User: The target is a DUF488 family protein from Planctomycetaceae.

Target sequence: MYDAGPKDGRYRVLVDRLWPRGISKDDLDADAWLKEVAPSDDLRKWFGHDADKWDEFRRRYRAELPEHEDDCRQLVDRARRQTVELVYAARDDHHNNAVVLAEYLEELECRRRWDEGWIVGGHTTPVKDQLKEAGGLWYMRHRVWTMPDRETWEYAQSLLPGEF

Starting minibinder: GFLSHAIEPNGSFVVINEKGEEIFNSNKPLSEEEKEELKKLYEEFLKEYREEYGEEIDLDNDEFYDELEDFFEKKLGMPAGILLNKFMADL

In silico complex, binder last:
Amino acid sequence: MYDAGPKDGRYRVLVDRLWPRGISKDDLDADAWLKEVAPSDDLRKWFGHDADKWDEFRRRYRAELPEHEDDCRQLVDRARRQTVELVYAARDDHHNNAVVLAEYLEELECRRRWDEGWIVGGHTTPVKDQLKEAGGLWYMRHRVWTMPDRETWEYAQSLLPGEF
Amino acid sequence: GFLSHAIEPNGSFVVINEKGEEIFNSNKPLSEEEKEELKKLYEEFLKEYREEYGEEIDLDNDEFYDELEDFFEKKLGMPAGILLNKFMADL
Repeated sequence: MYDAGPKDGRYRVLVDRLWPRGISKDDLDADAWLKEVAPSDDLRKWFGHDADKWDEFRRRYRAELPEHEDDCRQLVDRARRQTVELVYAARDDHHNNAVVLAEYLEELECRRRWDEGWIVGGHTTPVKDQLKEAGGLWYMRHRVWTMPDRETWEYAQSLLPGEF
Repeated sequence: GFLSHAIEPNGSFVVINEKGEEIFNSNKPLSEEEKEELKKLYEEFLKEYREEYGEEIDLDNDEFYDELEDFFEKKLGMPAGILLNKFMADL
């Protein structure tokens, strides 16, 4: 039985092209239904929840997401003020579209922070828990922390030992 | 949960399954048990990577990170990008 629980102040978005079977609009309580960010109908039908196709599904779905980057960036913009909660219809916790989308959204968020200059590098290991608490996200490919905004970035800089 | 509602950092994304379980969270820290298991996998990956490509690892090489993600996905049976970001942040 489908039960996503309370939203607890989050922005809940259904990210499947099909509505979950047997759940009412009131029970799901989604704030938006963004079919545009879901896998294409052709890709969804081809995948058919076949775990043997997962690697190829992930690659193809990742390749579709840039065509809908504007919708994805609307979610990134919402996340500036309200945690974005993705819900989906599939039963498989490991092989589903929502986790692939969440990875893409985090990449867009890291790029946004990078482009706006909220980057923290250097000897951050001693303060990593403080950076995480302030909303820091590690950007693995660039080996830096990214902070949500100027205020949290200035806080993060204040935690670092004297750079002089 | 209620803790998430009270103090969640901006720029966060979560995924909720059909049972209301949070299966992805941008900000959820790894447990010590998760860190140890991932550390074993990372050491295994590095050994295999060095055997194929040589002892020097270029951390600016995008292929390194692609292969790292693929290795972890195969071993864990799930997408690994976010898990790896969290793990690598602790190194």

Expert: All structures and effects on binding described here come from computational prediction, not from experiment.

User: What does the first candidate, D66W in the binder, do?

Expert: It ranks far worse than the starting design. D66, in the binder's second helix, forms a salt bridge with target R141, whereas the bulky, uncharged tryptophan finds no lasting partner. Binder E8 also loses its hold on target R10 and T83, so the damage may extend beyond one charge pair.

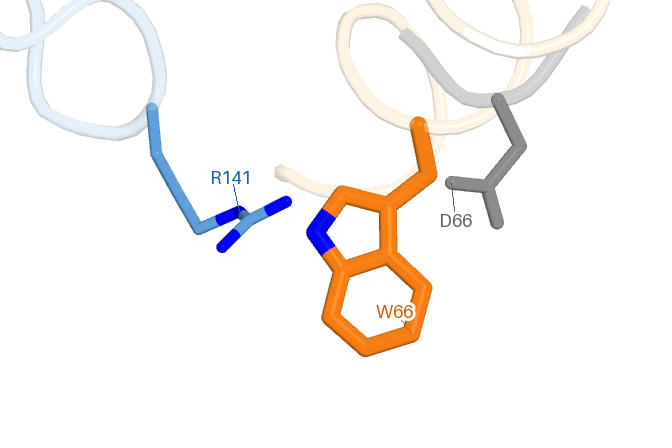
D66W beside target R141, with the old side chain gray, the new one orange and target residues blue. Throughout, dashed lines are the polar contacts of just the one model drawn; only those that persist from model to model count as bonds in the text.

User: What about N25Q, in the binder's second strand?

Expert: The substitution is expected to hurt. N25 only grazes target R10, and the longer glutamine makes no stable contact. Binder E8 loses its salt bridge to R10, and binder N10 its hydrogen bond to the target R80 backbone, suggesting an indirect cost.

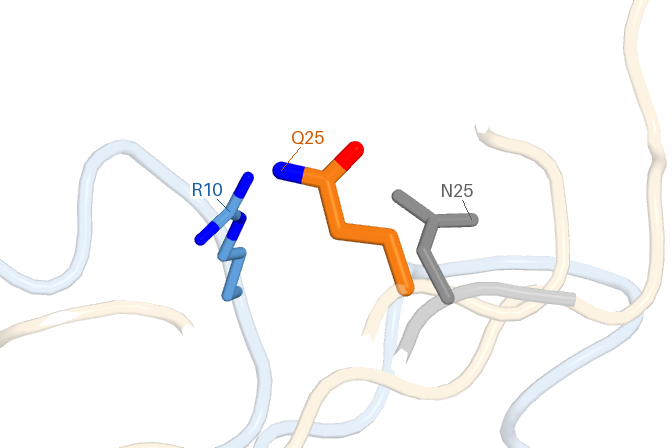
N25Q with target R10.

User: And D70E, in the second helix?

Expert: It is predicted to be tolerated, ranking about the same. Neither side chain engages the target consistently and the charge is conserved, which plausibly explains why. The starting design remains the running best.

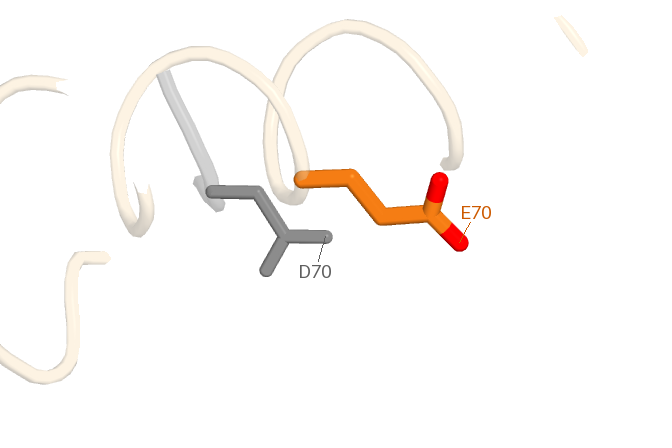
D70E, with no target residue close enough to be drawn.

User: How does the loop substitution P29Y fare?

Expert: It ranks better and becomes the running best. P29 has no settled contact, but tyrosine lies against target K132 and W145 and hydrogen-bonds to the G136 backbone. A ring with a polar tip seems to suit this patch, offering both packing surface and a hydrogen bond. The gain comes even though binder D66 and E69 lose their salt bridges to target R141.

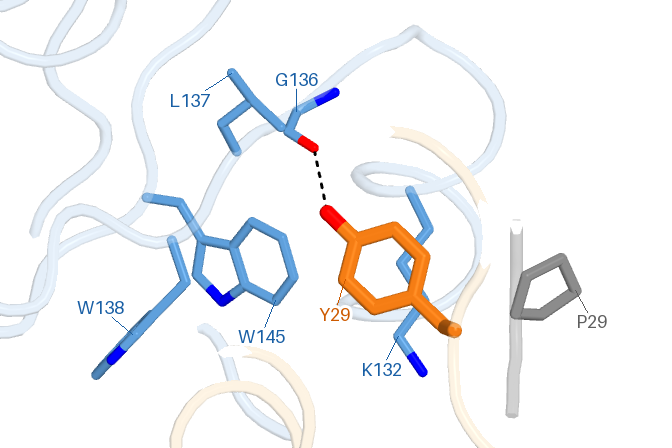
P29Y with target K132, G136, L137, W138 and W145.

User: What happens with A6L and D60E together?

Expert: This candidate is less likely to bind than the running best, by the model. Both positions lie in loops. Binder A6 has no regular partner, and leucine merely brushes target E133. Binder D60 pairs with target R143, a salt bridge the longer glutamate fails to keep. Binder Y29 also lets go of target G136 and W145. Neither substitution can be blamed individually.

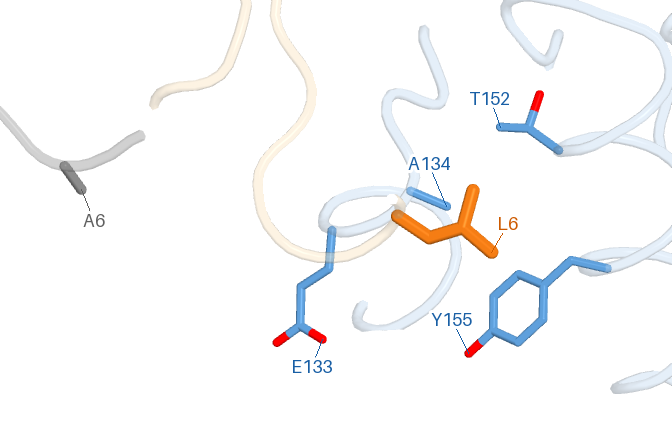
A6L with target E133, A134, T152 and Y155, the old binder laid onto the new pose.

User: What does Y29V do?

Expert: It is a predicted loss. Valine gives up the tyrosine's contacts with target K132, W145 and G136, and the binder shifts position, separating its E8 from target R10 and T83. Like proline, valine is short and has no hydroxyl, which supports the idea that this site rewards reach and hydrogen bonding. Y29 stays.

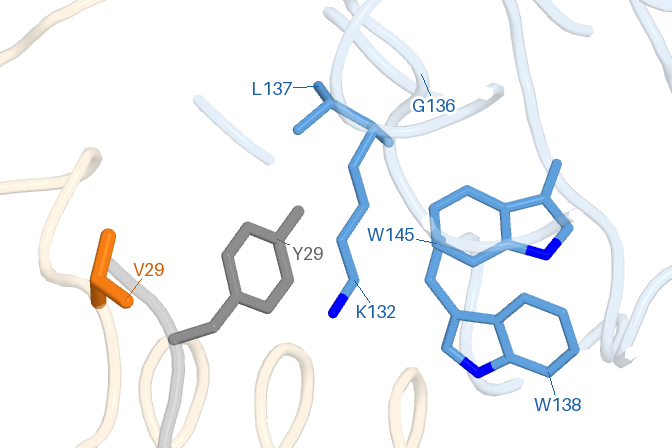
Y29V with target K132, G136, L137, W138 and W145.

User: And I82G, in the binder's third helix?

Expert: It is predicted to be advantageous, and joins Y29 in the running best. Isoleucine rests against target E103, whereas glycine hydrogen-bonds to E103 through its backbone. Removing a greasy side chain may let the carboxylate approach the main chain, a more suitable partner for it. Binder I23 also gains contact with target V99.

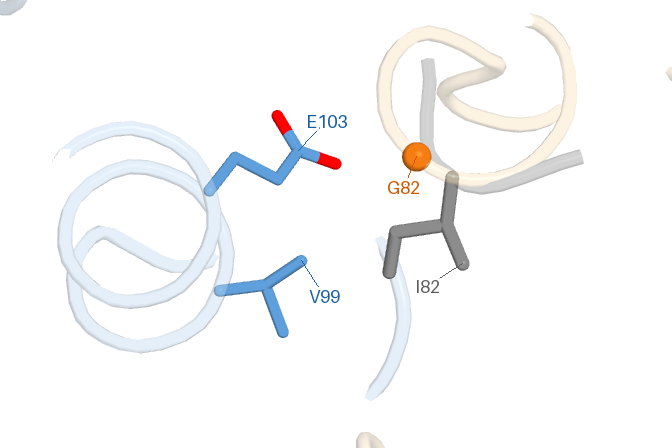
I82G with target V99 and E103.

User: How does a candidate with F24H and E73P compare?

Expert: It ranks worse. In the second strand, histidine keeps the phenylalanine's contact with target A102 and adds a hydrogen bond to E106. In the second helix, proline removes a negative charge near target D55 and only skims D55 and R58. However, the bond from binder G82 to target E103 disappears, as does the salt bridge from binder E69 to target R58. Proline may strain the helix, but the two effects cannot be separated.

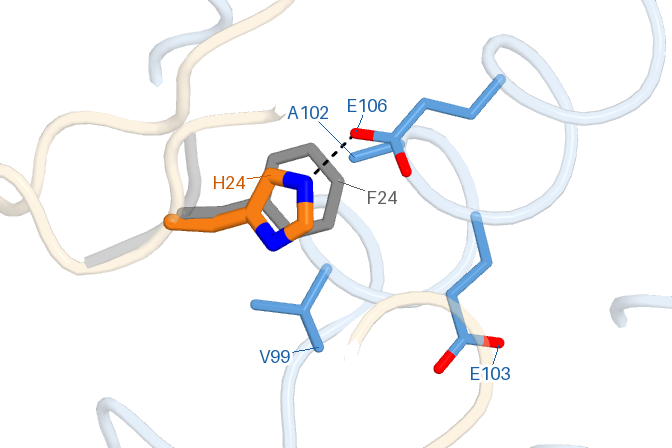
F24H with target V99, A102, E103 and E106.

User: What about I16T with F24Q?

Expert: The pair is expected to hurt. Binder I16, in the first strand, sits against target A4 and E85. Threonine keeps the backbone pairing with target L86 and adds a hydrogen bond to E85, but loses A4. Glutamine at binder position 24 touches target V99 instead of A102. Reduced hydrophobic packing could be the cost, though its share at each position is unknown.

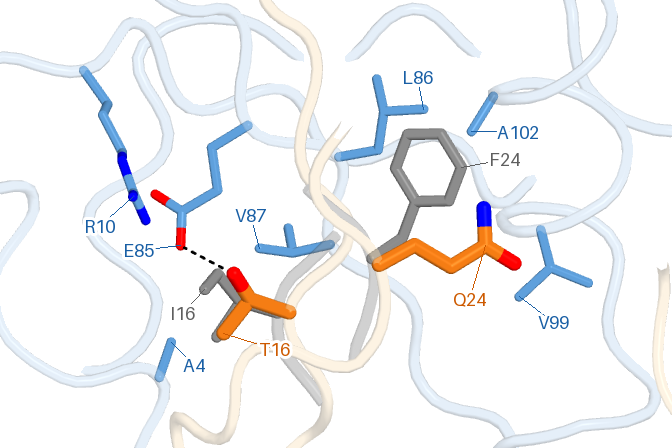
I16T and F24Q with target A4, R10, E85, L86, V87, V99 and A102.

User: What is the effect of G77K?

Expert: There is essentially no predicted change, and the running best keeps its glycine. Neither residue at this binder loop position holds a contact with the target, so the added charge apparently has nothing to act on.

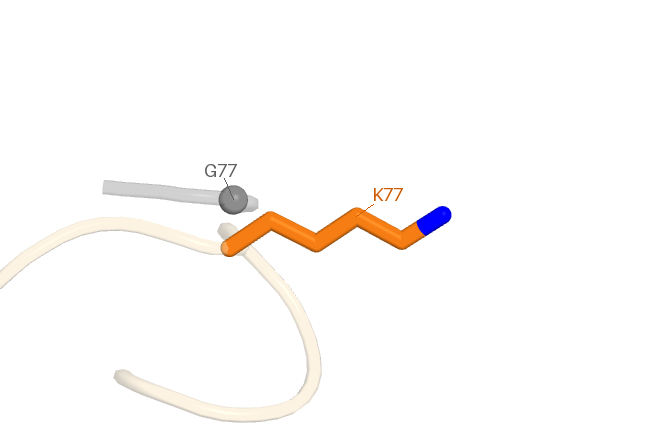
G77K, with no target residue near enough to be shown.

User: And F13L, in the first strand?

Expert: That is a large predicted loss. Binder F13 nestles among target V76, A79, V84, L105, E106 and E109. Leucine keeps V84 and L105 and picks up L86 and A102, but loses the rest, while binder E8 parts from target R10 and T83. Hydrophobicity alone seems insufficient here, and the ring's shape probably matters.

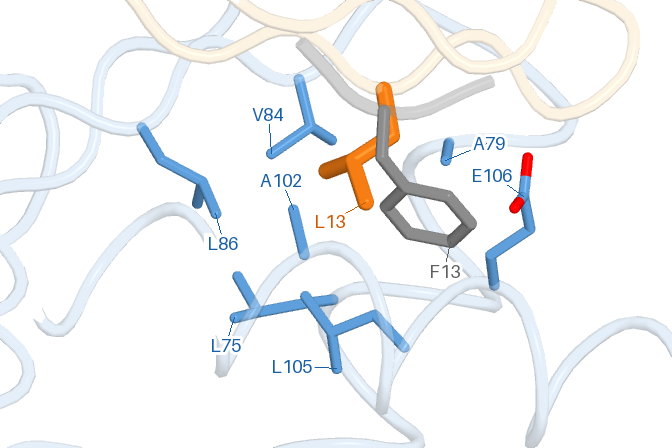
F13L with target L75, A79, V84, L86, A102, L105 and E106.

User: How do E18K and G81F do together?

Expert: The candidate is more likely to bind, by the model, and both substitutions enter the running best. In the loop after the first strand, lysine keeps the glutamate's contacts with target Y2 and R91 and its backbone bond to D3. In the third helix, G81 hardly reaches target R58 and E103, while phenylalanine lies against E106, E107, C110 and Y139 and bonds to E103 through its backbone. That newly covered surface is a plausible explanation, but no candidate isolates either substitution.

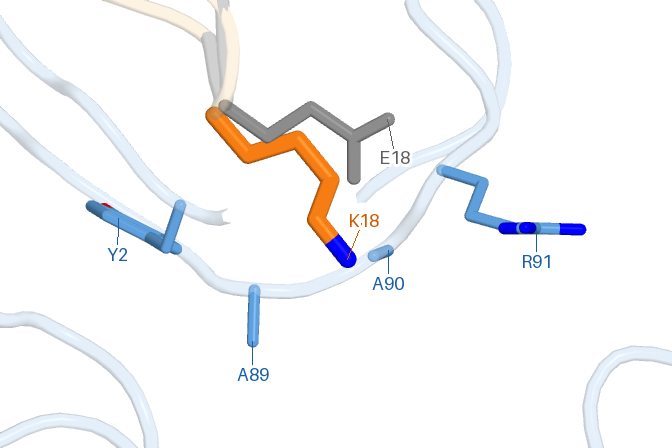
E18K with target Y2, A89, A90 and R91.

User: What does F13Y do?

Expert: It ranks far worse. Tyrosine keeps the phenylalanine's contacts with target A79, V84, L105 and E106 but loses V76 and E109, and binder K86 drops its salt bridge to E106. The hydroxyl may be hard to fit into this largely nonpolar pocket. Leucine also loses V76 and E109, so the site appears closely matched to phenylalanine.

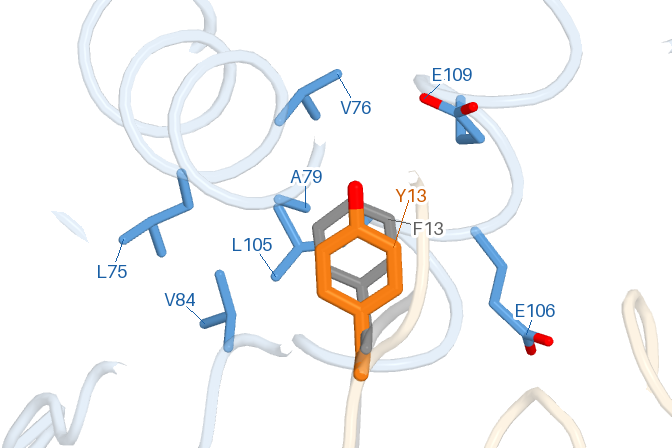
F13Y with target L75, V76, A79, V84, L105, E106 and E109.

User: What about L84Y, in the third helix?

Expert: It is predicted to be severely damaging. Both side chains touch target M140, so the local contact does not explain the result. Binder L59 and D60 lose their bonds to target R143, and binder D62 its backbone bond to R141. The larger ring may displace that stretch of the binder.

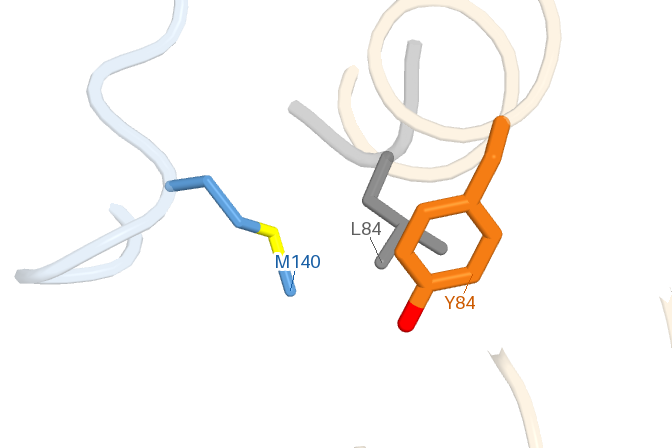
L84Y with target M140.

User: And G11A, just before the first strand?

Expert: It is much less likely to bind, by the model. Binder G11 hydrogen-bonds through its backbone to the target A79 backbone and to R113. Alanine keeps the A79 bond and touches target E109, but loses R113, and binder F81 loses its bond to target E103. This loop may need glycine's small size or its unusual backbone angles.

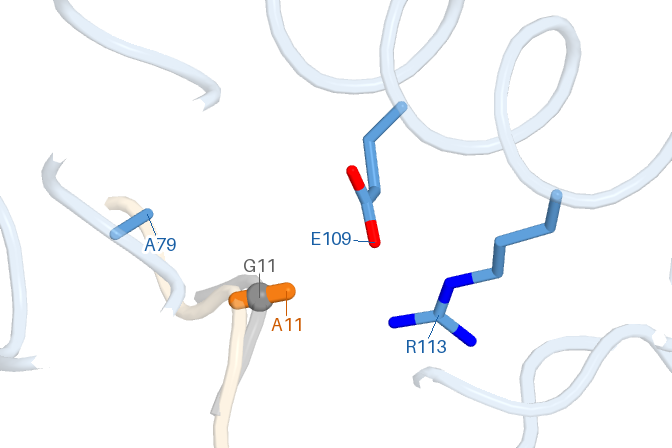
G11A with target A79, E109 and R113.

User: Which design is best overall?

Expert: It is the one carrying E18K, P29Y, G81F and I82G, which ranks far better than the start and has a confidently predicted interface.

Final sequence: GFLSHAIEPNGSFVVINKKGEEIFNSNKYLSEEEKEELKKLYEEFLKEYREEYGEEIDLDNDEFYDELEDFFEKKLGMPAFGLLNKFMADL

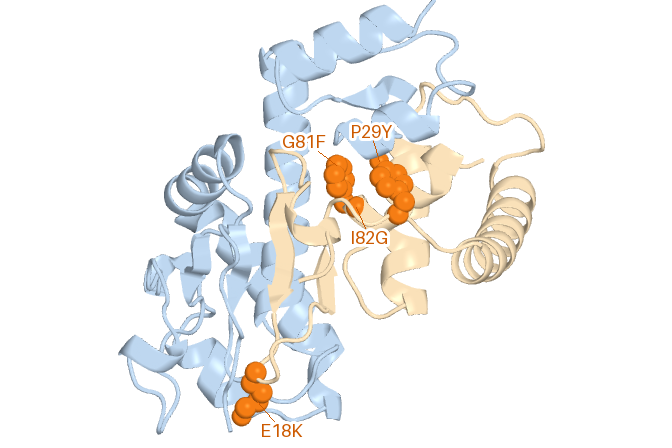
The final complex, with the target pale blue, the binder pale orange and side chains that differ from the start as orange spheres.

User: What does this target want from a binder?

Expert: The predictions favor a binder strand, S12 to I16, paired with the target backbone at V84 and L86. It is anchored by phenylalanine at position 13, in the pocket around target V76, V84 and L105, and preceded by glycine at 11. Binder E8 ties the adjoining loop to target R10 and T83, and several poorer candidates lose that link.

Elsewhere they favor tyrosine at binder 29, reaching target K132 and G136, glycine at 82, offering its backbone to target E103, and leucine at 84, against target M140. Phenylalanine at 81 covers target C110 and Y139, though its benefit is seen only alongside K18. Acidic binder residues meet the target's basic ones: D60 with R143, D66 and E69 with R141, E73 with R58, and D90 with K128 and K132.

The predictions argue against leucine or tyrosine at binder 13, alanine at 11, glutamine at 25, valine at 29, and bulky rings at 66 or 84. Trading hydrophobic residues for polar ones at 16 and 24 also looks unfavorable, on evidence from paired substitutions only. D70E and G77K make little predicted difference, so the design is best served by preserving its close-fitting anchors and matching side chains to the target surface within their reach.